Sequence changes in a nanobody designed against competence damage-inducible protein A

The target was competence damage-inducible protein A from Lactobacillaceae.

Target sequence: MDIPTLAKYLAKRKLTLTSAESLTSGTFQSQLAATPQASQIYPGGFITYATTAKTKLLGVPAALIAKYGVVSPEVAKSMAQQARKIAGTDFALAFTGVAGPDKLEGVMVGTVCIGLANPETTLAKTYYFPGEPESVMTQSCQAGIDLLVQYLQKY

Starting nanobody (VHH), numbered sequentially like the target: EVQLVESGGGVVQPGGSLRLSCAASGFTFSDYLLYWYRQAAGIERELIASIGPDGDTAYVDSVKGRFTISRDNSENTMYLQMNSLRAEDTGLYYCTAILVYSETSSSPDARYWGQGTLVTVSS

In silico complex, binder last:
């Protein structure tokens, strides 16, 4: 599924979506905002590039980041949960990872944790994407869509 | 059932070497990101090294050049070679494995931890 198709699906079902973006730096949100359905489905979102921004803007507990690291399924889950809560949406995606070229705190380039918050639960999945920073970001956005689609038909 | 079991910890003098092992059972190790963490007494555990399915590695600065992470997927085992050990390397060493997600995965939150192996660096 691509962004235009996702936007139509959400609009038809009167569902809303936000995201909390670290490594993707707003790339997912900007694509969503460019759709004809944006004003119906997307109220706005979060770009939490720096570690401290995750706490200051989203309320991700600093202790959680210290315990698991900023690129972790646990932090991705918290980012998604907080984004959904603050934005008041049906769903939220969260993206935290290392696009490169430099490694981050002992984490390999291409490691990406994607969180999904839906009305009933919050989960995260870990991906390992090859390629240059732009390719890692593009693959992350598509993986986020694919993850969301798996849970959309329950709602 | 997935299990991770660390071994190879012990008492060593400063400047010495140890090799830790992390053996996995109940899954195909090749699909996992693998990590070593350590925890000194009274401190949060910290990531020190990681290795991907392709063998690419990353280290924190405090261990870079002294520690080497490796994996043998055929033996479902990961290793940490620790050289030039220092007193500050003392702690409980944990391995952890995170599944690299694929659409065929039946376990969406697949993160596993070992129980740890103790490393003591003292004269």
């Amino acid at each position: 599924m691509d962004i235009p198709t996702l936007a139509k699906y959400l609009a038809k079902r009167k569902l809303t979506l936000t995201s909390a973006e670290s490594l993707t730096s707003g790339t997912f949100q900007s694509q969503l905002a460019a759709t004809p359905q944006a004003s119906q489905i997307y109220p706005g979102g979060f770009i939490t590039y720096a570690t401290t921004a995750k706490t200051k803007l989203l309320g991700v507990p600093a202790a959680l980041i210290a315990k698991y690291g900023v690129v972790s399924p646990e932090v991705a889950k918290s980012m998604a949960q907080q984004a959904r809560k603050i934005a008041g949406t049906d769903f939220a995606l969260a993206f935290t990872g290392v696009a490169g070229p430099d490694k981050l705190e002992g984490v390999m380039v291409g490691t990406v944790c994607i969180g999904l918050a839906n009305p009933e639960t919050t989960l995260a999945k870990t991906y390992y994407f090859p390629g240059e920073p732009e390719s890692v970001m593009t693959q992350s956005c598509q993986a986020g869509i694919d993850l969301l689609v798996q849970y959309l038909q329950k709602y | 059932e997935v299990q991770l079991v660390e071994s190879g910890g012990g008492v060593v003098q400063p400047g010495g070497s140890l090799r830790l092992s992390c053996a996995a059972s109940g899954f195909t190790f090749s699909d996992y990101l693998l990590y070593w963490y350590r925890q000194a007494a009274g401190i949060e555990r910290e990531l020190i090294a990681s290795i991907g399915p392709d063998g690419d590695t990353a280290y924190v600065d405090s261990v870079k050049g002294r520690f080497t992470i490796s994996r043998d997927n055929s033996e479902n085992t990961m290793y940490l070679q620790m050289n030039s050990l220092r007193a500050e390397d003392t702690g409980l060493y944990y391995c952890t494995a995170i599944l690299v997600y694929s659409e065929t995965s039946s376990s969406p939150d697949a993160r596993y931890w070992g129980q740890g192996t103790l490393v003591t660096v003292s004269s």

All structures and effects on binding were computed predictions, and none was measured.

The first mutant carried T104V in the binder's CDR3, where Thr104 had no consistent contact with the target. Its predicted affinity was similar to that of the starting sequence, which remained the working design. Val104 made no lasting contact either, which probably explains why exchanging a hydroxyl for a methyl group mattered little.

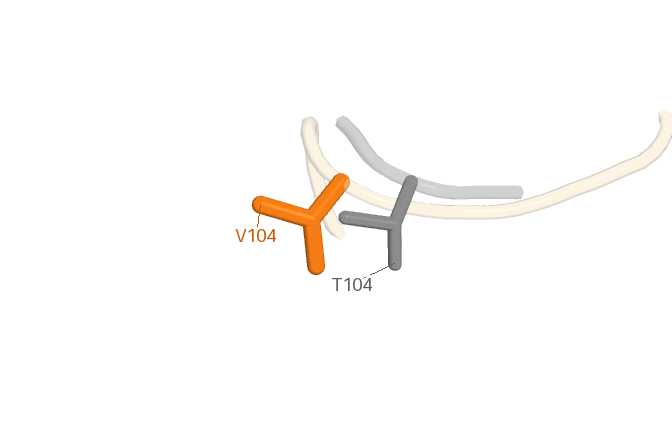
T104V, with the old side chain in gray and the new one in orange; target residues, blue when shown, were too distant to draw. Each close-up shows one of several predicted models, with close polar atoms joined by dashes; some don't hold up in repeat predictions, and the text doesn't count them.

The second mutant combined G52K, Y59F, L99N and Y101R. Binder Gly52, Tyr59 and Leu99 grazed target Met108, Gly106 and Thr126, respectively. Binder Tyr101 lay against target Lys125 and Tyr127, paired backbones with Thr126 and hydrogen-bonded to Gln150. This mutant was predicted to be a far weaker binder than the working design and was discarded. It could not be placed reliably on the target; loss of the aromatic packing at position 101 was one possible cause.

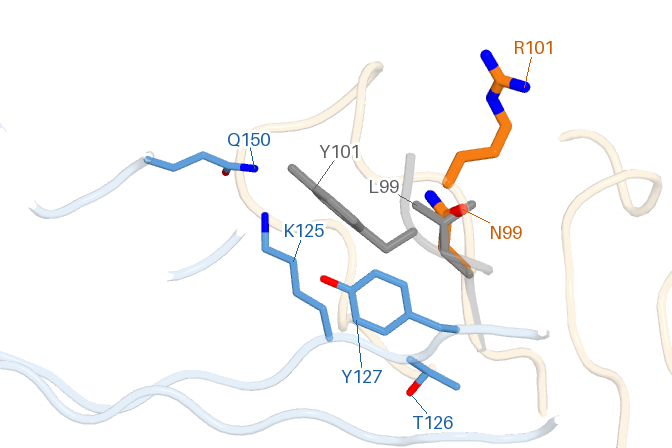
Y101R and L99N, overlaid on the earlier pose beside target Lys125, Thr126, Tyr127 and Gln150.

T57I, V100H, D109I and R111K were made together. The backbone of binder Thr57 hydrogen-bonded to target Lys103, and binder Val100 rested on target Tyr127 and Tyr128. Binder Asp109 brushed target Leu123 and Ala124, while binder Arg111 formed a salt bridge with target Glu74. Next to the working design, the mutant was predicted to bind far worse, and it was dropped. No dependable complex emerged, though polar histidine may have suited the tyrosine patch poorly.

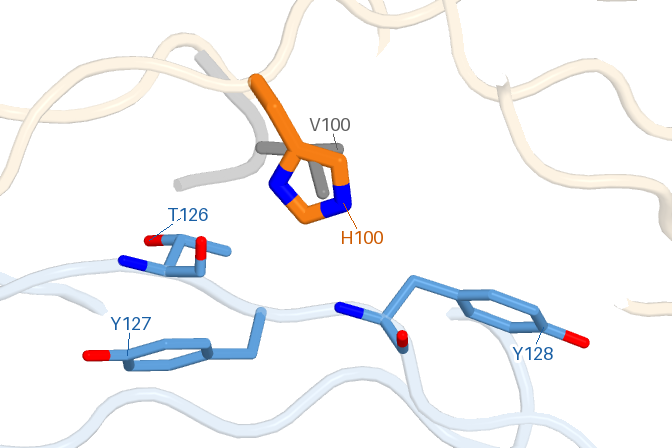
V100H beside target Thr126, Tyr127 and Tyr128.

The next mutant carried P53L, A58K, Y59N and Y101W. Binder Pro53 contacted target Tyr128, and binder Ala58 nestled against target Lys103, Gly106, Val107 and Met108. Binder Tyr59 bordered that loop, while binder Tyr101 lay along the target strand around Thr126. With these changes, modelled binding ended up far worse, and none was kept. The pose was uncertain, but lysine at position 58 could have crowded the loop and repelled target Lys103.

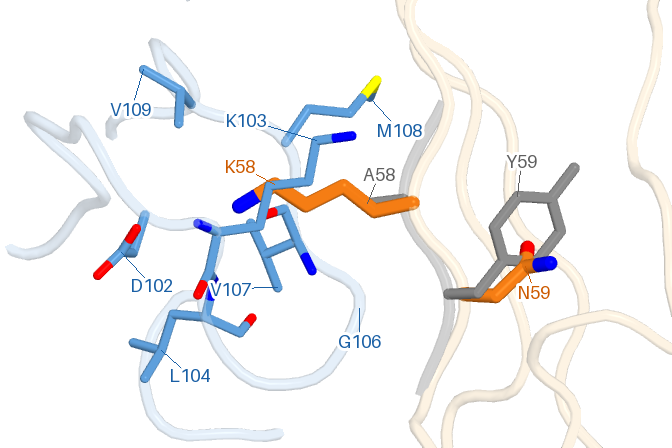
A58K and Y59N, overlaid on the earlier pose near target Lys103, Gly106, Val107 and Met108.

A58S and L99P replaced the same loop-facing alanine and the binder leucine that skimmed target Thr126. Predicted affinity was far lower than that of the working design, which was retained. Without a reliable pose, the cause stayed open: serine may have buried an unpaired hydroxyl, or proline may have distorted the CDR3 backbone.

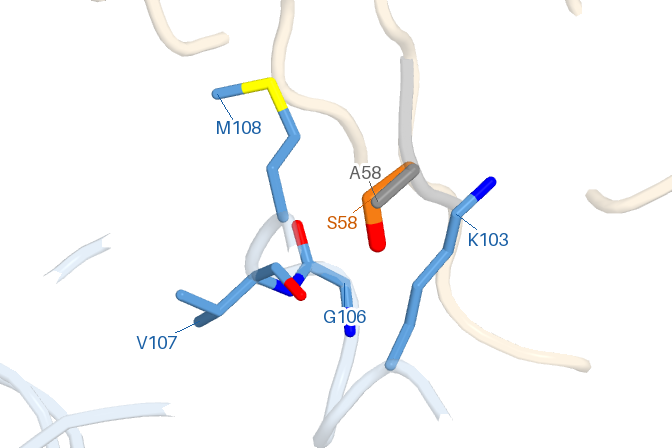
A58S, overlaid on the earlier pose against target Lys103, Gly106, Val107 and Met108.

D54Y, T57Q, A58I and E103K followed. Binder Asp54 packed against and hydrogen-bonded to target Tyr128, binder Thr57 and Ala58 met the target's Lys103 loop, and binder Glu103 sat near the like-charged target Asp146. The mutant was a far weaker predicted binder than the working design and was set aside. No trustworthy placement was found. Any relief of charge repulsion may have been outweighed by losing the aspartate's hydrogen bond or adding bulk against the loop.

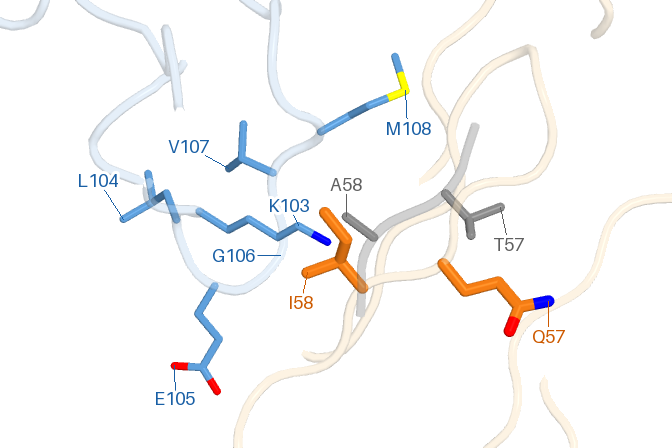
A58I and T57Q beside the target loop from Lys103 to Met108.

Another mutant combined I51F, P53F, T57V and L99K. Binder Ile51 and Leu99 lightly touched target Met108 and Thr126, respectively, while binder Pro53 met target Tyr128 and binder Thr57 bonded through its backbone to target Lys103. Compared with the working design, it was expected to bind far worse and was rejected. Its position on the target was unresolved; the bulky phenylalanines might have reshaped CDR2, although no change was isolated.

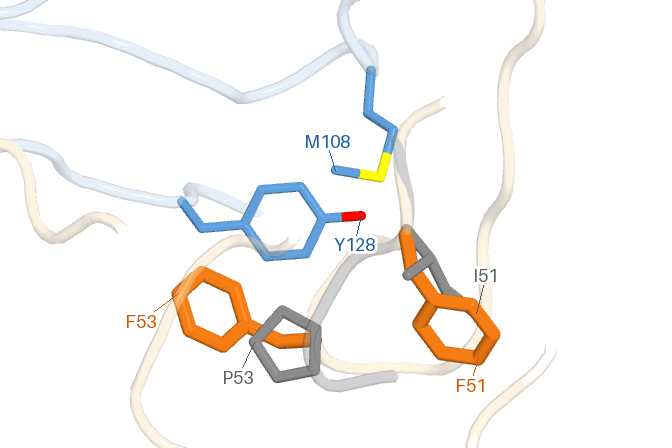
P53F and I51F, overlaid on the earlier pose near target Met108 and Tyr128.

T57A was paired with S106D. Binder Thr57 offered its backbone to target Lys103, whereas binder Ser106 had no persistent partner. The nanobody ended up with better predicted binding, and this mutant became the working design. Binder Ala57 kept the backbone hydrogen bond, and Asp106 still lacked a steady contact. Elsewhere, binder Asp56 gained a salt bridge to target Lys103, and binder Glu44 settled against target Lys67. The smaller side chain at 57 may have helped the neighbouring salt bridge form, but the two changes were not separated.

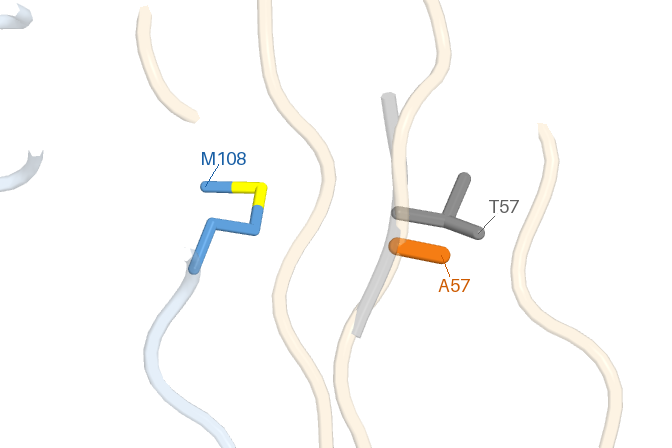
T57A near target Met108.

Y35R, Y59D, V100N and D109K were introduced on this background. Binder Tyr35 grazed target Thr111, binder Tyr59 skirted target Glu105 and Gly106, and binder Asp109 brushed target Ala124. Binder Val100 lay on target Tyr127 and Tyr128. Computed affinity was far lower, so the working design stood. No credible pose resulted; weaker nonpolar packing at position 100 and altered charges around the interface were both plausible causes.

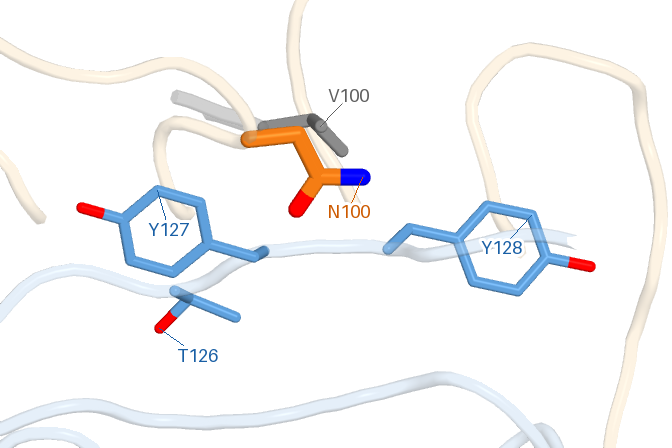
V100N beside target Thr126, Tyr127 and Tyr128.

The tenth mutant carried G52A, D54S, D56N and Y101W. Binder Gly52 just reached target Met108 and Tyr128, and binder Asp54 and Asp56 bonded to target Tyr128 and Lys103, respectively. Binder Tyr101 engaged target Lys125 through Tyr127 and Gln150. It was predicted to be a far weaker binder than the working design and was not kept. The complex was poorly defined, perhaps because both CDR2 carboxylates were removed or because tryptophan fitted the tyrosine's site badly.

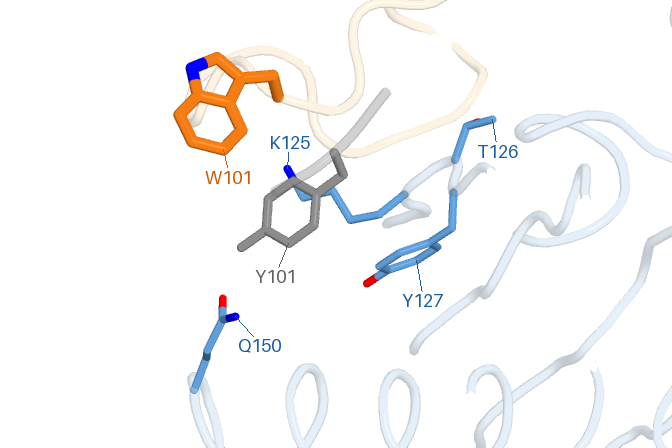
Y101W, overlaid on the earlier pose beside target Lys125, Thr126, Tyr127 and Gln150.

L33D alone altered the binder's CDR1, where Leu33 leaned on target Tyr128. Next to the working design, the mutant was modelled as binding far worse, and leucine was retained. Although no reliable pose was obtained, aspartate probably gave up hydrophobic contact with the ring and put a charge where shedding water would be costly.

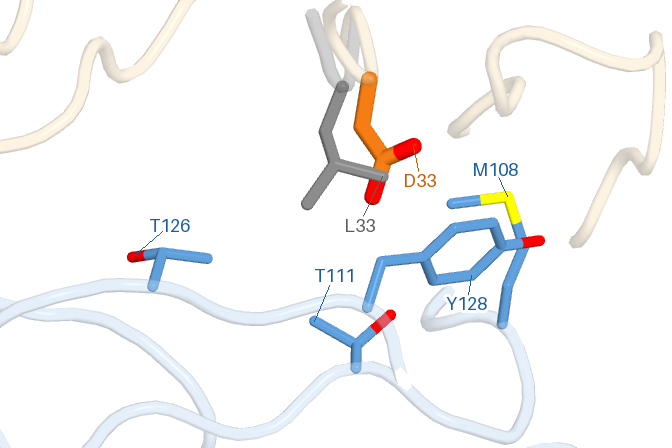
L33D, overlaid on the earlier pose near target Met108, Thr111, Thr126 and Tyr128.

R111N removed the CDR3 arginine that paired with target Glu74. Predicted binding ended up worse than in the working design, and arginine stayed. Binder Asn111 only grazed target Pro73. Binder Tyr37 also lost its hydrogen bond to the backbone of target Tyr68, and binder Asp54 lost its hold on target Tyr128. Short, neutral asparagine could not replace the salt bridge, whose loss apparently loosened distant contacts too.

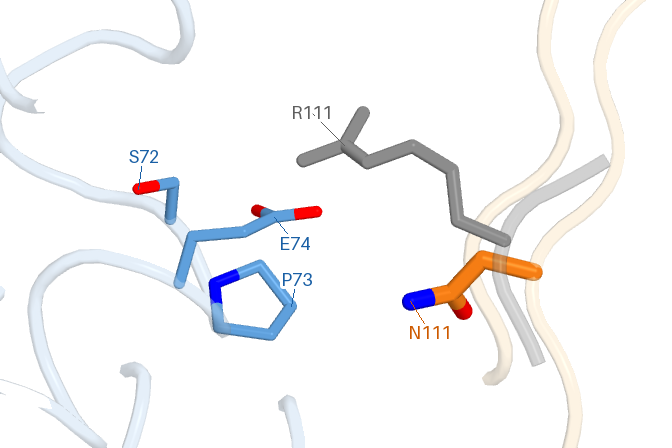
R111N near target Ser72, Pro73 and Glu74.

G52I and Y59G changed two CDR2 residues with marginal contacts, the first with target Met108 and Tyr128, the second with target Glu105 and Gly106. Predicted affinity fell far below that of the working design, and both changes were abandoned. The binding mode was uncertain. Branched isoleucine may have been too large at 52, or glycine at 59 may have made the strand too flexible.

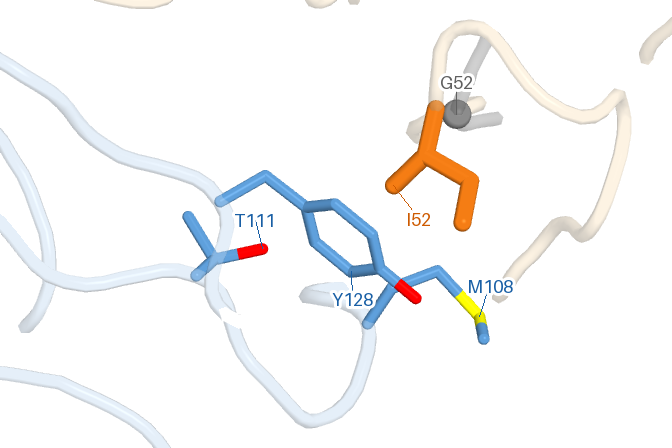
G52I near target Met108, Thr111 and Tyr128.

D109P replaced a CDR3 aspartate in faint contact with target Ala124. This mutant was a weaker predicted binder than the working design and was not adopted. Binder Pro109 had no stable partner, binder Arg111 gained packing against target Glu74, and binder Glu44 left target Lys67. These shifts did not clearly explain the decline; proline may have constrained the loop unfavourably.

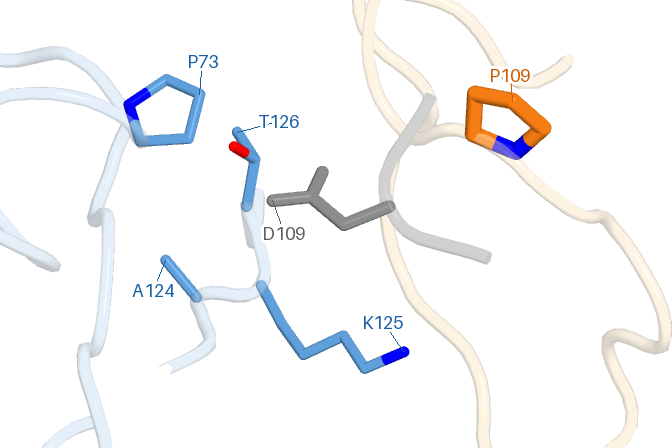
D109P near target Pro73, Ala124, Lys125 and Thr126.

G52A, V100L, T104V and S105I were then combined. Binder Gly52 skimmed target Met108 and Tyr128, binder Val100 rested on target Tyr127 and Tyr128, and binder Thr104 and Ser105 had no regular contacts. Relative to the working design, the mutant was predicted to bind better, and all four changes were carried forward.

Binder Ala52 now pressed on target Tyr128, and binder Leu100 spanned target Thr126 through Tyr128. Binder Val104 paired backbones with target Ala124, and binder Ile105 covered target Thr121 and Leu123. Binder Glu103 reached target Leu147 and hydrogen-bonded to Tyr151, while binder Tyr101 exchanged packing on target Lys125 for a hydrogen bond to the Tyr128 backbone. Binder Glu44 and Pro53 lost their packing on target Lys67 and Tyr128, respectively. Added nonpolar surface probably seated CDR3 along the target strand. No single change could be credited, as T104V alone had been neutral and G52A had also appeared in a much poorer mutant.

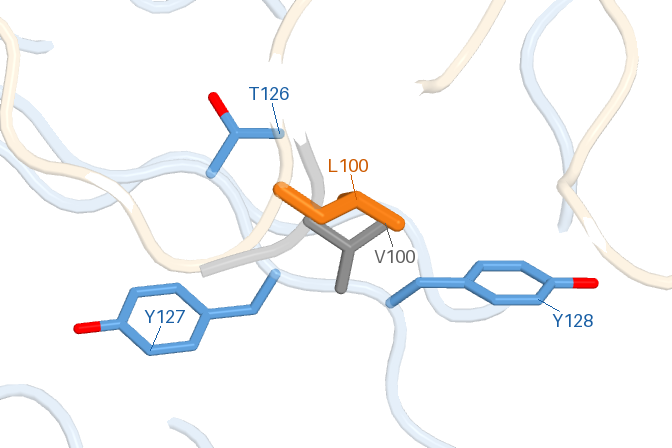
V100L beside target Thr126, Tyr127 and Tyr128.

P108Q replaced a CDR3 proline that lightly touched target Tyr68, Glu74 and Lys77. Modelled binding ended up better, and the change joined the working design. Binder Gln108 itself only brushed target Lys77, but that lysine gained packing from binder Val104 and switched its hydrogen bond from the backbone of binder Ser107 to that of Asp106. Binder Arg111 gained contact with target Tyr68. Target Glu74 lost both a hydrogen bond to the backbone of binder Ala110 and its proximity to the like-charged binder Asp109. Removing proline probably helped indirectly by letting the loop rearrange.

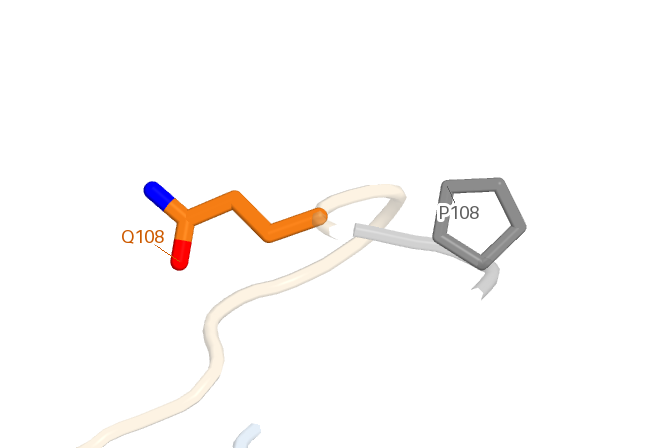
P108Q, with the previous binder overlaid on the new pose and no target residue near enough to draw.

This mutant was the best design overall and was predicted to bind far better than the start, with a confidently modelled interface. It carried G52A, T57A, V100L, T104V, S105I, S106D and P108Q.

Final sequence: EVQLVESGGGVVQPGGSLRLSCAASGFTFSDYLLYWYRQAAGIERELIASIAPDGDAAYVDSVKGRFTISRDNSENTMYLQMNSLRAEDTGLYYCTAILLYSEVIDSQDARYWGQGTLVTVSS

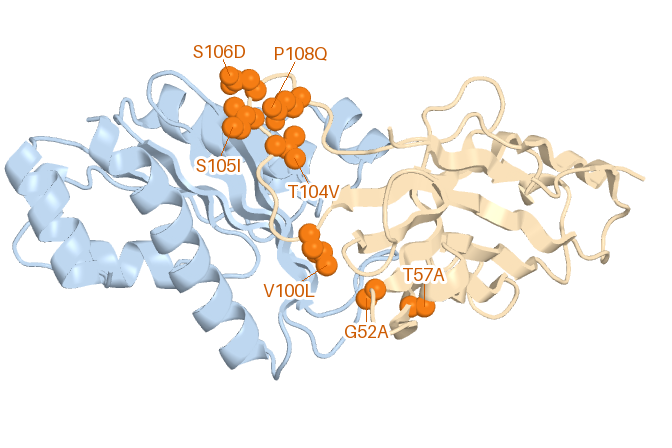
The final complex, with the target in pale blue, the binder in pale orange and side chains differing from the start as orange spheres.

Overall, the predictions favoured a CDR3 laid along target Thr121 to Tyr128, with backbone pairing from binder Tyr101, Val104 and Asp106 and aliphatic packing from Ile98, Leu100 and Ile105. Target Tyr128 was best served by nonpolar binder Leu33, small Ala52 and hydrogen-bonding Asp54. The target loop from Lys103 to Met108 suited small residues at binder positions 57 and 58, with backbone pairing from binder Tyr59. Salt bridges from binder Asp56 to target Lys103 and from binder Arg111 to target Glu74 flanked these contacts, and glutamine was preferred to proline at binder position 108.

Single changes in the binder argued against aspartate at 33, proline at 109 and a short neutral residue at 111. Less certainly, since they came only in combinations, the predictions disfavoured bulky residues at 52, 53 and 57, polar residues at 100, and replacement of Asp54, Ala58, Tyr59, Leu99 or Tyr101.